Biochemist: How does this nanobody sit on its target, a Pseudomonas response regulator?

Target: MHTGSGRILIVSKNPSTLFAYARTLNHLGYFLLCLCNNVSEVVDALEAGKHFEYLVYDAFDLPNDAENLKLFTRYRAILSVVAIADVNSQQRQNLILWAKAHDIPLRGVLQTPLRPLELYALIGCGRNGSLLNLPLGA

Starting nanobody: EVQLVESGGGLVQPGRSLTLSCAASGSDSSRSLDGWYRQAPGKQRELVAAIFRTSTIYADSVKGRFTISRDNAKNSIYLQMNSLRPEDTALYYCARIAGPDVVRLYWGQGTQVTVSS

Modelled complex:
Amino acid sequence: MHTGSGRILIVSKNPSTLFAYARTLNHLGYFLLCLCNNVSEVVDALEAGKHFEYLVYDAFDLPNDAENLKLFTRYRAILSVVAIADVNSQQRQNLILWAKAHDIPLRGVLQTPLRPLELYALIGCGRNGSLLNLPLGA
Amino acid sequence: EVQLVESGGGLVQPGRSLTLSCAASGSDSSRSLDGWYRQAPGKQRELVAAIFRTSTIYADSVKGRFTISRDNAKNSIYLQMNSLRPEDTALYYCARIAGPDVVRLYWGQGTQVTVSS
């Protein structure tokens, strides 16, 4: 059975989506989860020196969140970024190009509402545990 | 270890109220994500209400009738259910996502709410 070894940072203002994401990630074998309600909590986690295989950024909106994401990635503590967004094809392409231009390690953009299998396909099967490989439990 | 114990369920008539309580132990509530789920016979478990920090959310079917609250000092989560309807009949589960490093979803055993005349 696959045992999650990477640490995942999830930021969302919506408790319902945090439940769904944590439940999905637990089913995929990820238990090292840092759940954040806002930008300040993300900064606190990064300032504490923690490293993350993925940042899952819920309800990502490029105009409003671009500077936040740039700030987070400057800590060089996030291997990959998954943006969960409500975007059309052009907006999705703009986000991808923006990420390339700013050296954001964007792994993918997932459409809301999040489907668990899409998250699994993006991080579960192709996961590389290079950041942190901890066993489950003590 | 985290343990969640629900209470307050029962048989009530339509239009009446119930308060469900969930006593939590084995984790502090300061960074927990807490919620109430329900499962009616033959249906999948669905989220009823959730609370994280000061943020709350409700299923559309219960908005305006149900209120989730949390007492961090007592490490307890509550669901105030007003104007109960027969379709609210279900097994209600308290849920918590918590842990210092290893974050897990914990479930209580459930408390039955039956709304029937």
């Amino acid at each position: 059975m696959h045992t999650g070894s990477g640490r995942i940072l999830i930021v969302s203002k919506n408790p319902s989506t945090l439940f769904a994401y944590a439940r999905t990630l637990n089913h995929l074998g990820y238990f090292l989860l840092c759940l954040c309600n806002n930008v300040s909590e993300v900064v606190d986690a990064l300032e504490a020196g923690k490293h993350f295989e993925y940042l899952v950024y819920d309800a990502f909106d490029l105009p409003n969140d671009a500077e936040n994401l740039k700030l987070f990635t400057r800590y060089r503590a996030i291997l990959s970024v998954v943006a969960i967004a409500d975007v059309n094809s052009q907006q999705r392409q703009n986000l991808i190009l923006w990420a390339k231009a700013h050296d954001i390690p964007l792994r993918g953009v997932l459409q809301t509402p999040l489907r668990p299998l899409e998250l699994y396909a993006l991080i579960g099967c192709g996961r590389n545990g290079s950041l942190l490989n901890l066993p489950l439990g003590a | 270890e985290v343990q969640l114990v629900e209470s307050g369920g029962g048989l009530v008539q339509p239009g009446r109220s119930l308060t469900l309580s969930c006593a939590a132990s084995g984790s502090d509530s300061s960074r927990s994500l807490d919620g109430w789920y329900r499962q009616a016979p033959g249906k999948q478990r669905e989220l009823v209400a959730a609370i994280f920090r000061t943020s709350t959310i409700y299923a559309d079917s219960v908005k305006g009738r149900f209120t989730i609250s949390r007492d961090n000092a007592k490490n307890s989560i509550y669901l105030q259910m007003n104007s109960l309807r027969p379709e609210d009949t279900a097994l209600y589960y308290c849920a918590r996502i918590a842990g210092p490093d290893v974050v897990r979803l914990y479930w209580g055993q459930g408390t039955q709410v039956t709304v029937s005349s």

Structural biologist: Numbering each chain sequentially, binder Leu33, Phe52 and their neighbors cover target Pro15, Leu18 and Phe19 on a helix. CDR3 lies along target Asn26 and Phe31, while binder Arg53 and Asp101 form salt bridges. All structures and binding effects here are computed, not measured.

Biochemist: Binder Asp34 grazes target Phe19, and Ser55 rests on target Pro15. Would changing aspartate 34 to leucine and serine 55 to aspartate make binding weaker or stronger?

Structural biologist: Much weaker, most likely. No reliable pose emerges. A charge beside the nonpolar proline may be costly, but either change could be responsible.

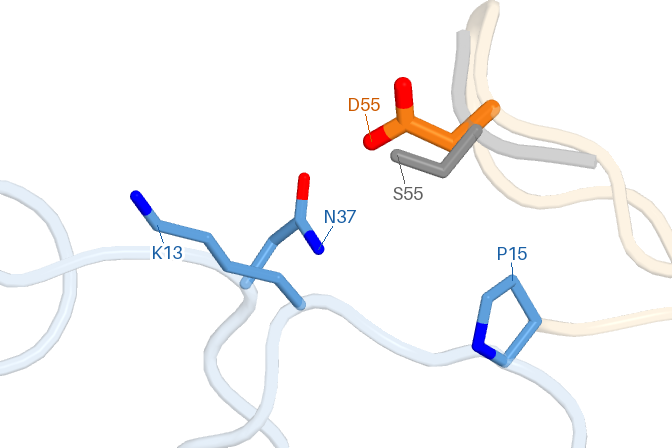
Serine 55 to aspartate, overlaid on the earlier pose, with the old side chain gray, the new orange, and target Lys13, Pro15 and Asn37 blue. In every panel, a dashed line is a polar contact in that particular model; the discussion ignores those that don't recur across predictions.

Biochemist: Binder Arg31 skims target Leu35 and Glu41; binder Leu33 covers the helix patch. Do arginine 31 to proline and leucine 33 to phenylalanine improve binding, or are they a liability?

Structural biologist: A predicted liability, with no dependable pose. Proline may distort CDR1, or phenylalanine may crowd the helix.

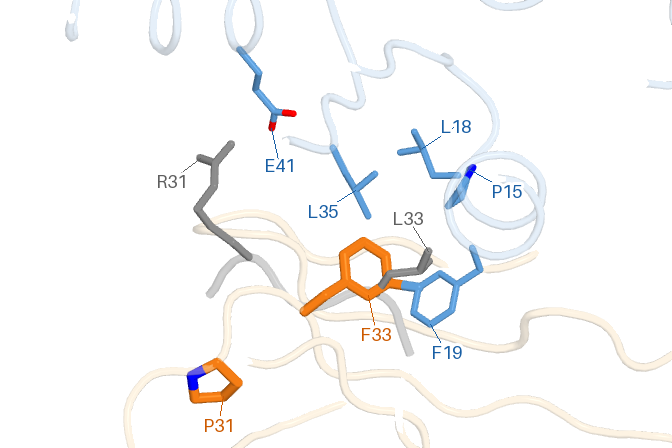
Leucine 33 to phenylalanine and arginine 31 to proline, near target Phe19 and Glu41.

Biochemist: Binder Pro100 has no steady contact, and Val102 touches target Phe31. Do proline 100 to aspartate and valine 102 to alanine reduce affinity?

Structural biologist: No, they raise predicted affinity, and both carry forward. Ala102 still touches target Phe31, and binder Trp107 gains target Arg23. The loop may settle more comfortably.

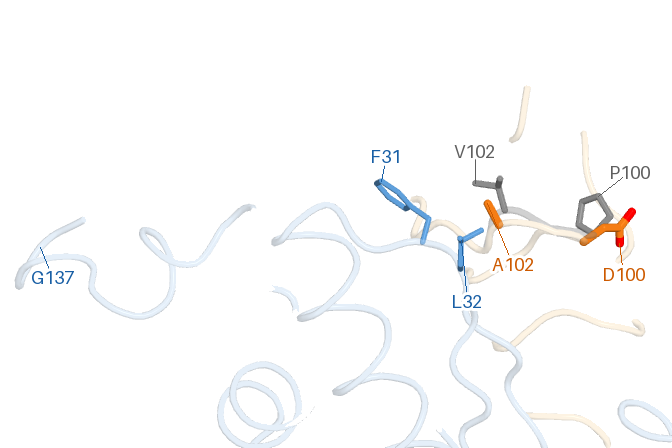
Valine 102 to alanine and proline 100 to aspartate, near target Phe31 and Leu32.

Biochemist: Binder Gly35 and Arg96 brush target Phe19; Arg53 pairs with target Glu41. Suppose someone changes glycine 35 to threonine, arginine 53 to tyrosine and arginine 96 to lysine. An upgrade?

Structural biologist: No, a predicted downgrade. Thr35 meets target Phe19, and Tyr53 touches target Glu41 without pairing charges. Binder Arg31 takes over that salt bridge, perhaps inadequately.

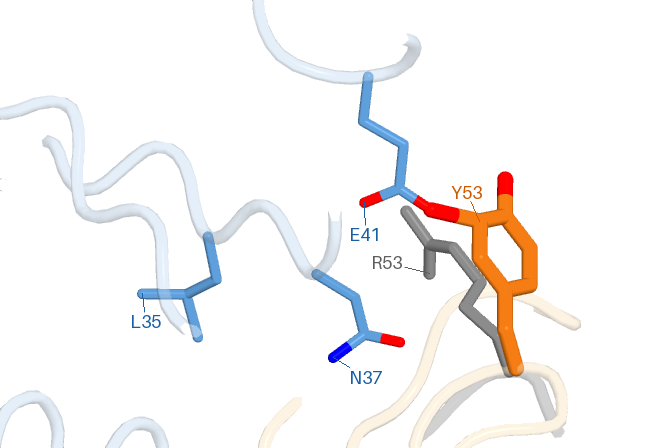
Arginine 53 to tyrosine, near target Leu35, Asn37 and Glu41.

Biochemist: Binder Arg104 leans on target Phe31. Would arginine 104 to valine, with arginine 53 to tyrosine again, bind weaker or stronger than the best design so far?

Structural biologist: Far weaker, by prediction, with no convincing placement. Losing both the salt bridge and a long side chain against the aromatic ring could explain it.

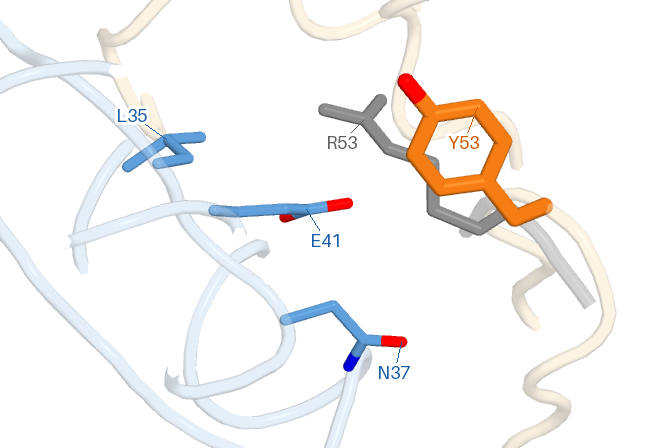
Arginine 53 to tyrosine, overlaid on the earlier pose near target Glu41.

Biochemist: Binder Ser55 touches target Pro15 and now hydrogen-bonds to target Asn37. Does serine 55 to lysine, with the salt-bridging arginine 53 to glutamine, help or hurt?

Structural biologist: It is expected to hurt badly, and the pose is uncertain. A nearby lysine apparently cannot stand in for the arginine.

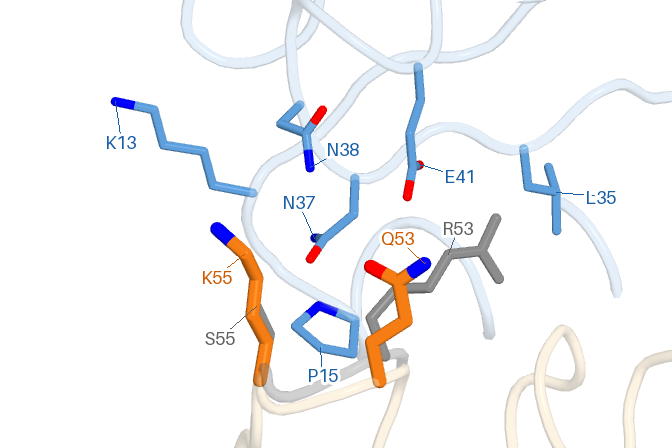
Serine 55 to lysine and arginine 53 to glutamine, overlaid on the earlier pose near target Asn37 and Glu41.

Biochemist: Binder Ser55 and Ile57 share target Pro15, and Val103 touches target Leu33. Do serine 55 to isoleucine, isoleucine 57 to valine and valine 103 to leucine reduce affinity?

Structural biologist: No, modelled affinity rises, and all three are kept. Position 55 loses its hydrogen bond, but Leu103 retains backbone bonds to target Asn26 and Phe31 and also reaches target Leu35. That extra nonpolar packing may help, though no change is isolated.

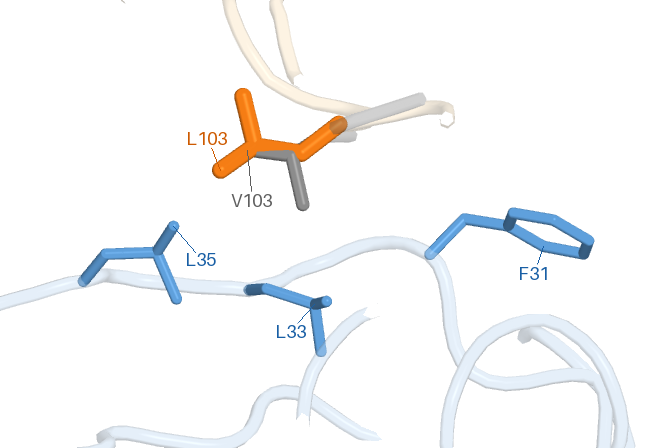
Valine 103 to leucine, near target Phe31, Leu33 and Leu35.

Biochemist: Binder Ala102 and Arg104 both contact target Phe31. Would alanine 102 to aspartate and arginine 104 to asparagine, plus arginine 53 to leucine at the salt bridge, be an upgrade?

Structural biologist: No, a steep predicted downgrade, without a trustworthy pose. Leucine cannot pair with glutamate, and short polar side chains probably suit the ring poorly.

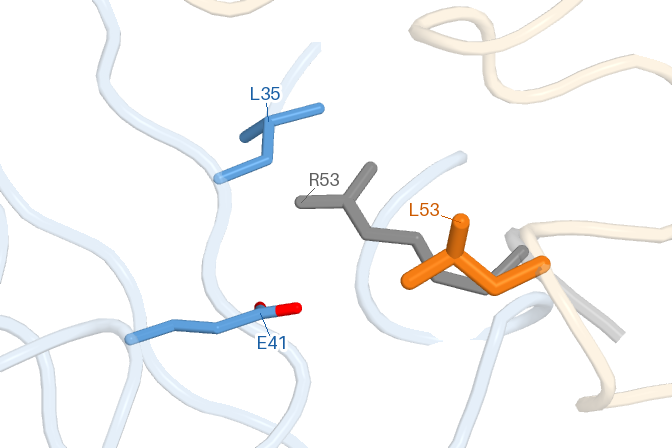
Arginine 53 to leucine, overlaid on the earlier pose near target Leu35 and Glu41.

Biochemist: Binder Ile55 touches target Pro15; Leu103 touches target Leu33 and Leu35. With isoleucine 55 to serine and leucine 103 to phenylalanine, is binding weaker or stronger?

Structural biologist: Weaker, the predictions say. Ser55 regains its bond to target Asn37. Phe103 keeps the backbone bonds but loses both leucines, suggesting that a rigid ring fits poorly there.

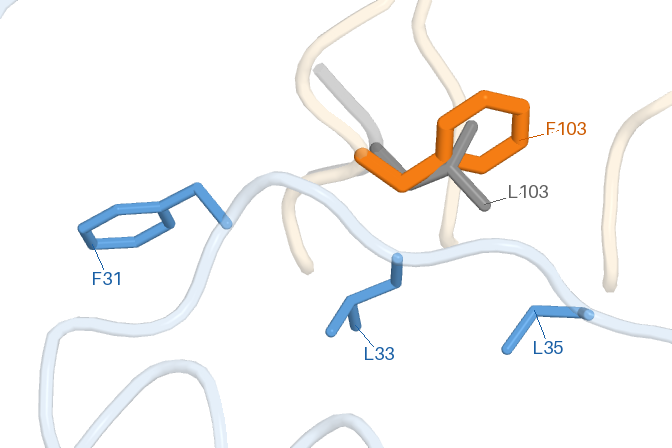
Leucine 103 to phenylalanine, near target Phe31, Leu33 and Leu35.

Biochemist: Binder Gly35 lies by target Phe19, while Arg53 and Asp101 pair with target Glu41 and Lys50. Are glycine 35 to leucine, arginine 53 to leucine and aspartate 101 to tryptophan an improvement or a liability?

Structural biologist: A severe computed liability. No clear pose results, plausibly because two salt bridges vanish as bulk is added.

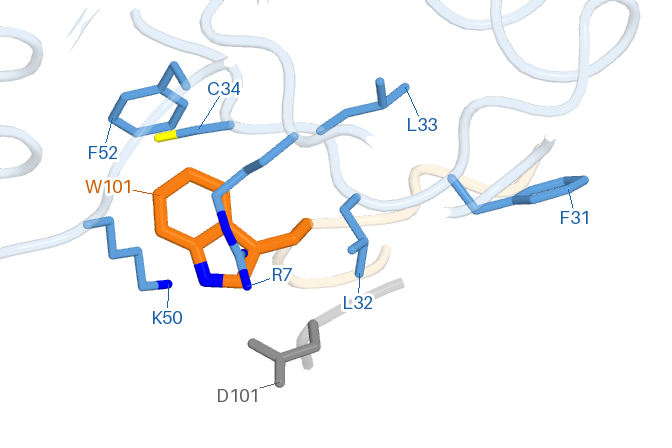
Aspartate 101 to tryptophan, overlaid on the earlier pose near target Arg7 and Lys50.

Biochemist: Does aspartate 101 to leucine at that salt bridge, with isoleucine 55 to serine beside target Pro15, reduce affinity?

Structural biologist: Yes, predicted affinity falls sharply, and placement is doubtful. Leucine probably suits the target's positively charged Arg7 and Lys50 poorly.

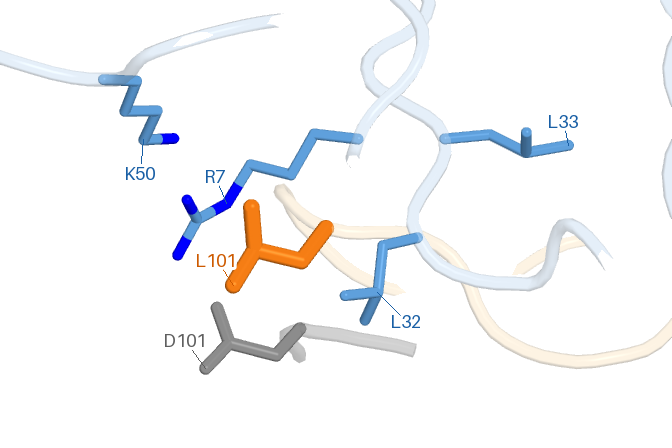
Aspartate 101 to leucine, near target Arg7 and Lys50.

Biochemist: Suppose isoleucine 55 to serine comes with alanine 102 to threonine, at the contacts with target Pro15 and Phe31. An upgrade?

Structural biologist: No, a large modelled downgrade, with no reliable pose. The contacts don't explain it, since similarly sized valine fits at 102 in the starting design.

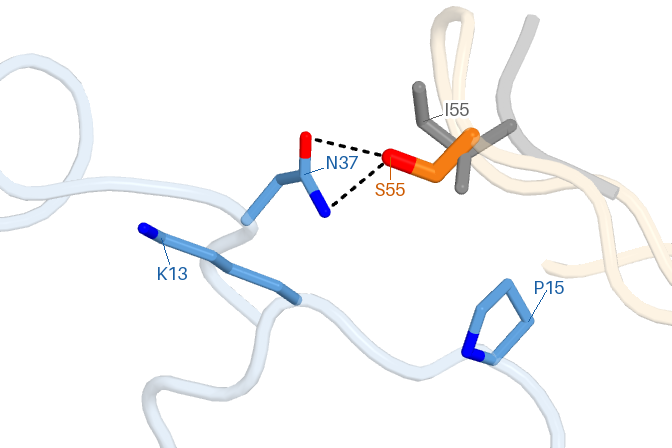
Isoleucine 55 to serine, near target Lys13, Pro15 and Asn37.

Biochemist: Binder Leu33 covers target Pro15, Leu18 and Phe19, sharing the proline with Ile55. Would leucine 33 to histidine and isoleucine 55 to valine bind weaker or stronger?

Structural biologist: Much weaker, by prediction. Val55 adds target Asn37, His33 trades target Pro15 for Leu35, and binder Phe52 loses target Leu18 and Leu35. A polar ring may disrupt this hydrophobic cluster.

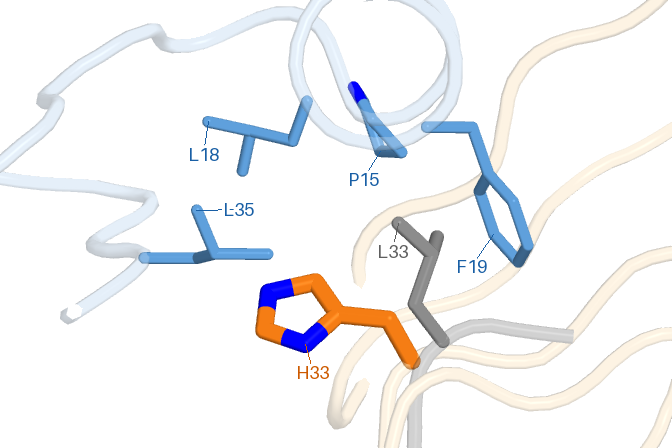
Leucine 33 to histidine, near target Pro15, Leu18, Phe19 and Leu35.

Biochemist: Binder Ala50 touches target Pro15, and Phe52 spans target Pro15, Leu18, Leu35 and Asn37. Do alanine 50 to tryptophan and phenylalanine 52 to arginine improve binding or harm it?

Structural biologist: They greatly harm predicted binding, leaving the pose unresolved. Tryptophan may not fit, and arginine brings charge to a largely nonpolar patch.

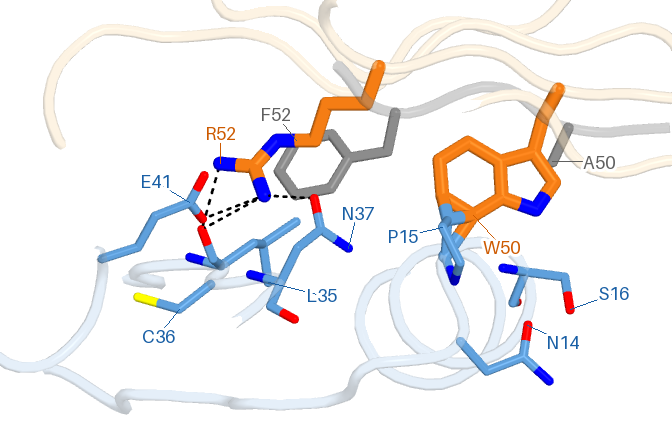
Phenylalanine 52 to arginine and alanine 50 to tryptophan, near target Pro15 and Leu35.

Biochemist: Binder Leu105 lies against target Phe19 and Arg23, its backbone bonded to target Asn26. Does leucine 105 to aspartate, with the salt-bridging aspartate 101 to arginine, reduce affinity?

Structural biologist: Yes, computed affinity drops steeply, with no credible pose. Arg101 may repel target Lys50, and Asp105 would put charge beside an aromatic ring.

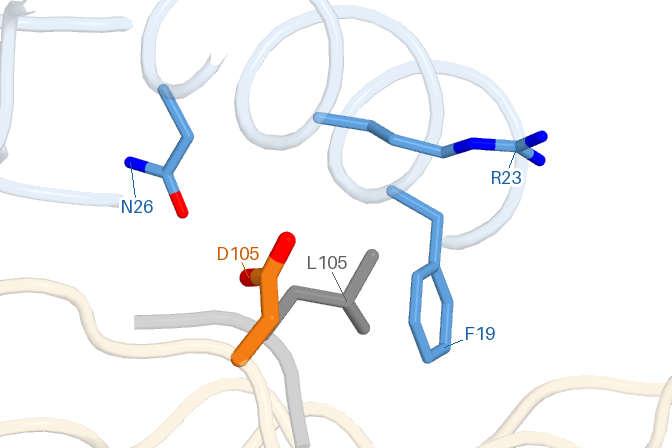
Leucine 105 to aspartate, overlaid on the earlier pose near target Phe19, Arg23 and Asn26.

Biochemist: Suppose someone changes that leucine 105 to alanine, and isoleucine 55 to threonine beside target Pro15. An upgrade?

Structural biologist: No, more of a predicted wash, so neither is kept. Ala105 retains only target Arg23, but Thr55 bonds to target Asn37 and binder Trp107 reaches target Phe19, perhaps compensating.

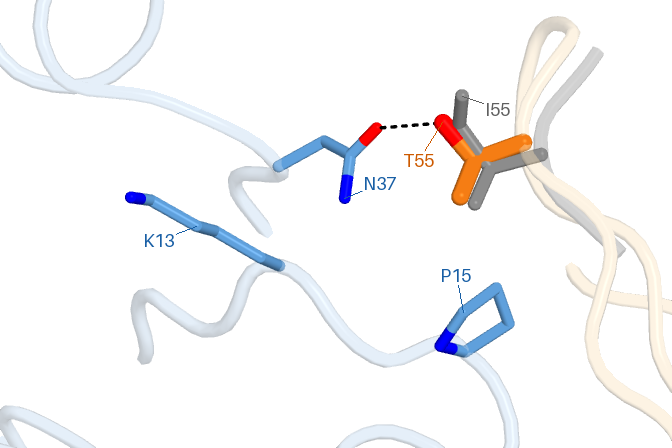
Isoleucine 55 to threonine, near target Lys13, Pro15 and Asn37.

Biochemist: Binder Val57 touches target Ser16 and, like Ile55, target Pro15. Would isoleucine 55 to serine with valine 57 to phenylalanine bind weaker or stronger than the best design so far?

Structural biologist: Stronger, by prediction, and both are kept. Ser55 bonds to target Asn37, while Phe57 covers target Pro15 and Ser16. Ser55 also appears in losing variants, so the broader ring, or the pairing, probably matters.

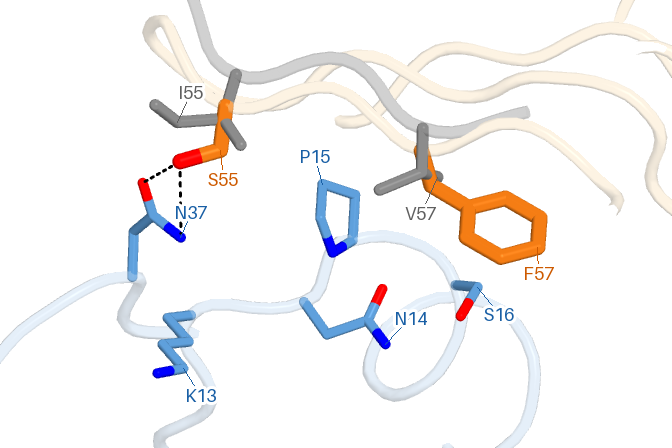
Valine 57 to phenylalanine and isoleucine 55 to serine, near target Pro15, Ser16 and Asn37.

Biochemist: Binder Ile51 grazes target Pro15, Arg53 meets target Asn37 and Glu41, and Arg104 touches target Phe31. Are isoleucine 51 to threonine, arginine 53 to isoleucine and arginine 104 to glycine an improvement or a liability?

Structural biologist: A major predicted liability. Ile53 keeps only target Asn37, leaving target Glu41 to binder Arg31. Ala102 loses target Phe31 and Leu103 loses target Asn26, suggesting that glycine loosens CDR3.

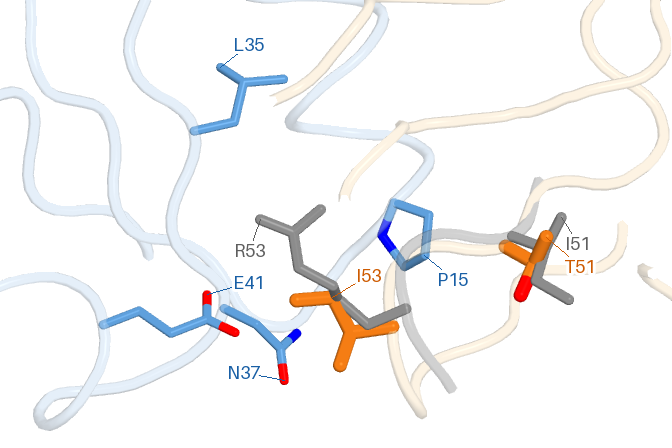
Arginine 53 to isoleucine and isoleucine 51 to threonine, near target Pro15, Asn37 and Glu41.

Biochemist: Which design ranks best overall?

Structural biologist: The variant with Phe57, Asp100, Ala102 and Leu103, and serine back at 55. Its interface is confidently modelled, and its predicted binding is far better than the start's.

Sequence: EVQLVESGGGLVQPGRSLTLSCAASGSDSSRSLDGWYRQAPGKQRELVAAIFRTSTFYADSVKGRFTISRDNAKNSIYLQMNSLRPEDTALYYCARIAGDDALRLYWGQGTQVTVSS

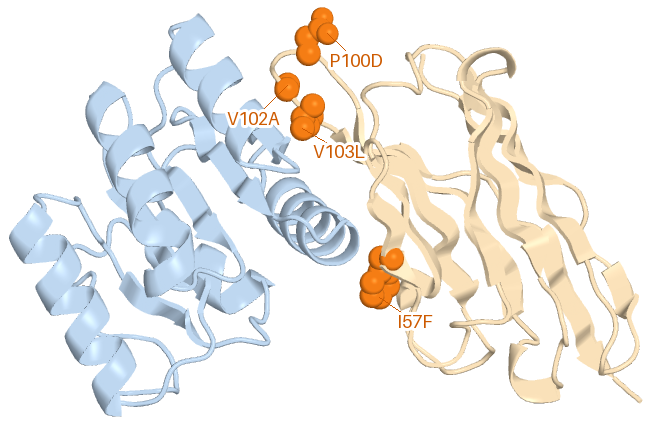
The final complex, target pale blue and binder pale orange, with side chains differing from the start as orange spheres.

Biochemist: So what does this target want from a binder?

Structural biologist: The predictions favor nonpolar cover around target Pro15, Leu18 and Phe19: binder leucine at 33, phenylalanine at 52 and 57, and a small residue at 50. Along target Phe31 they favor binder Ala102, Arg104 and a backbone-bonded Leu103 that reaches the target's leucines. They also favor complementary charges, with binder Arg53 facing target Glu41 and Asp101 facing target Arg7 or Lys50.

The changes come in groups, so individual roles are inferred. Still, the predictions argue against removing either charge, placing rings at binder 33 or 103, or adding charge at binder 52, 55 or 105.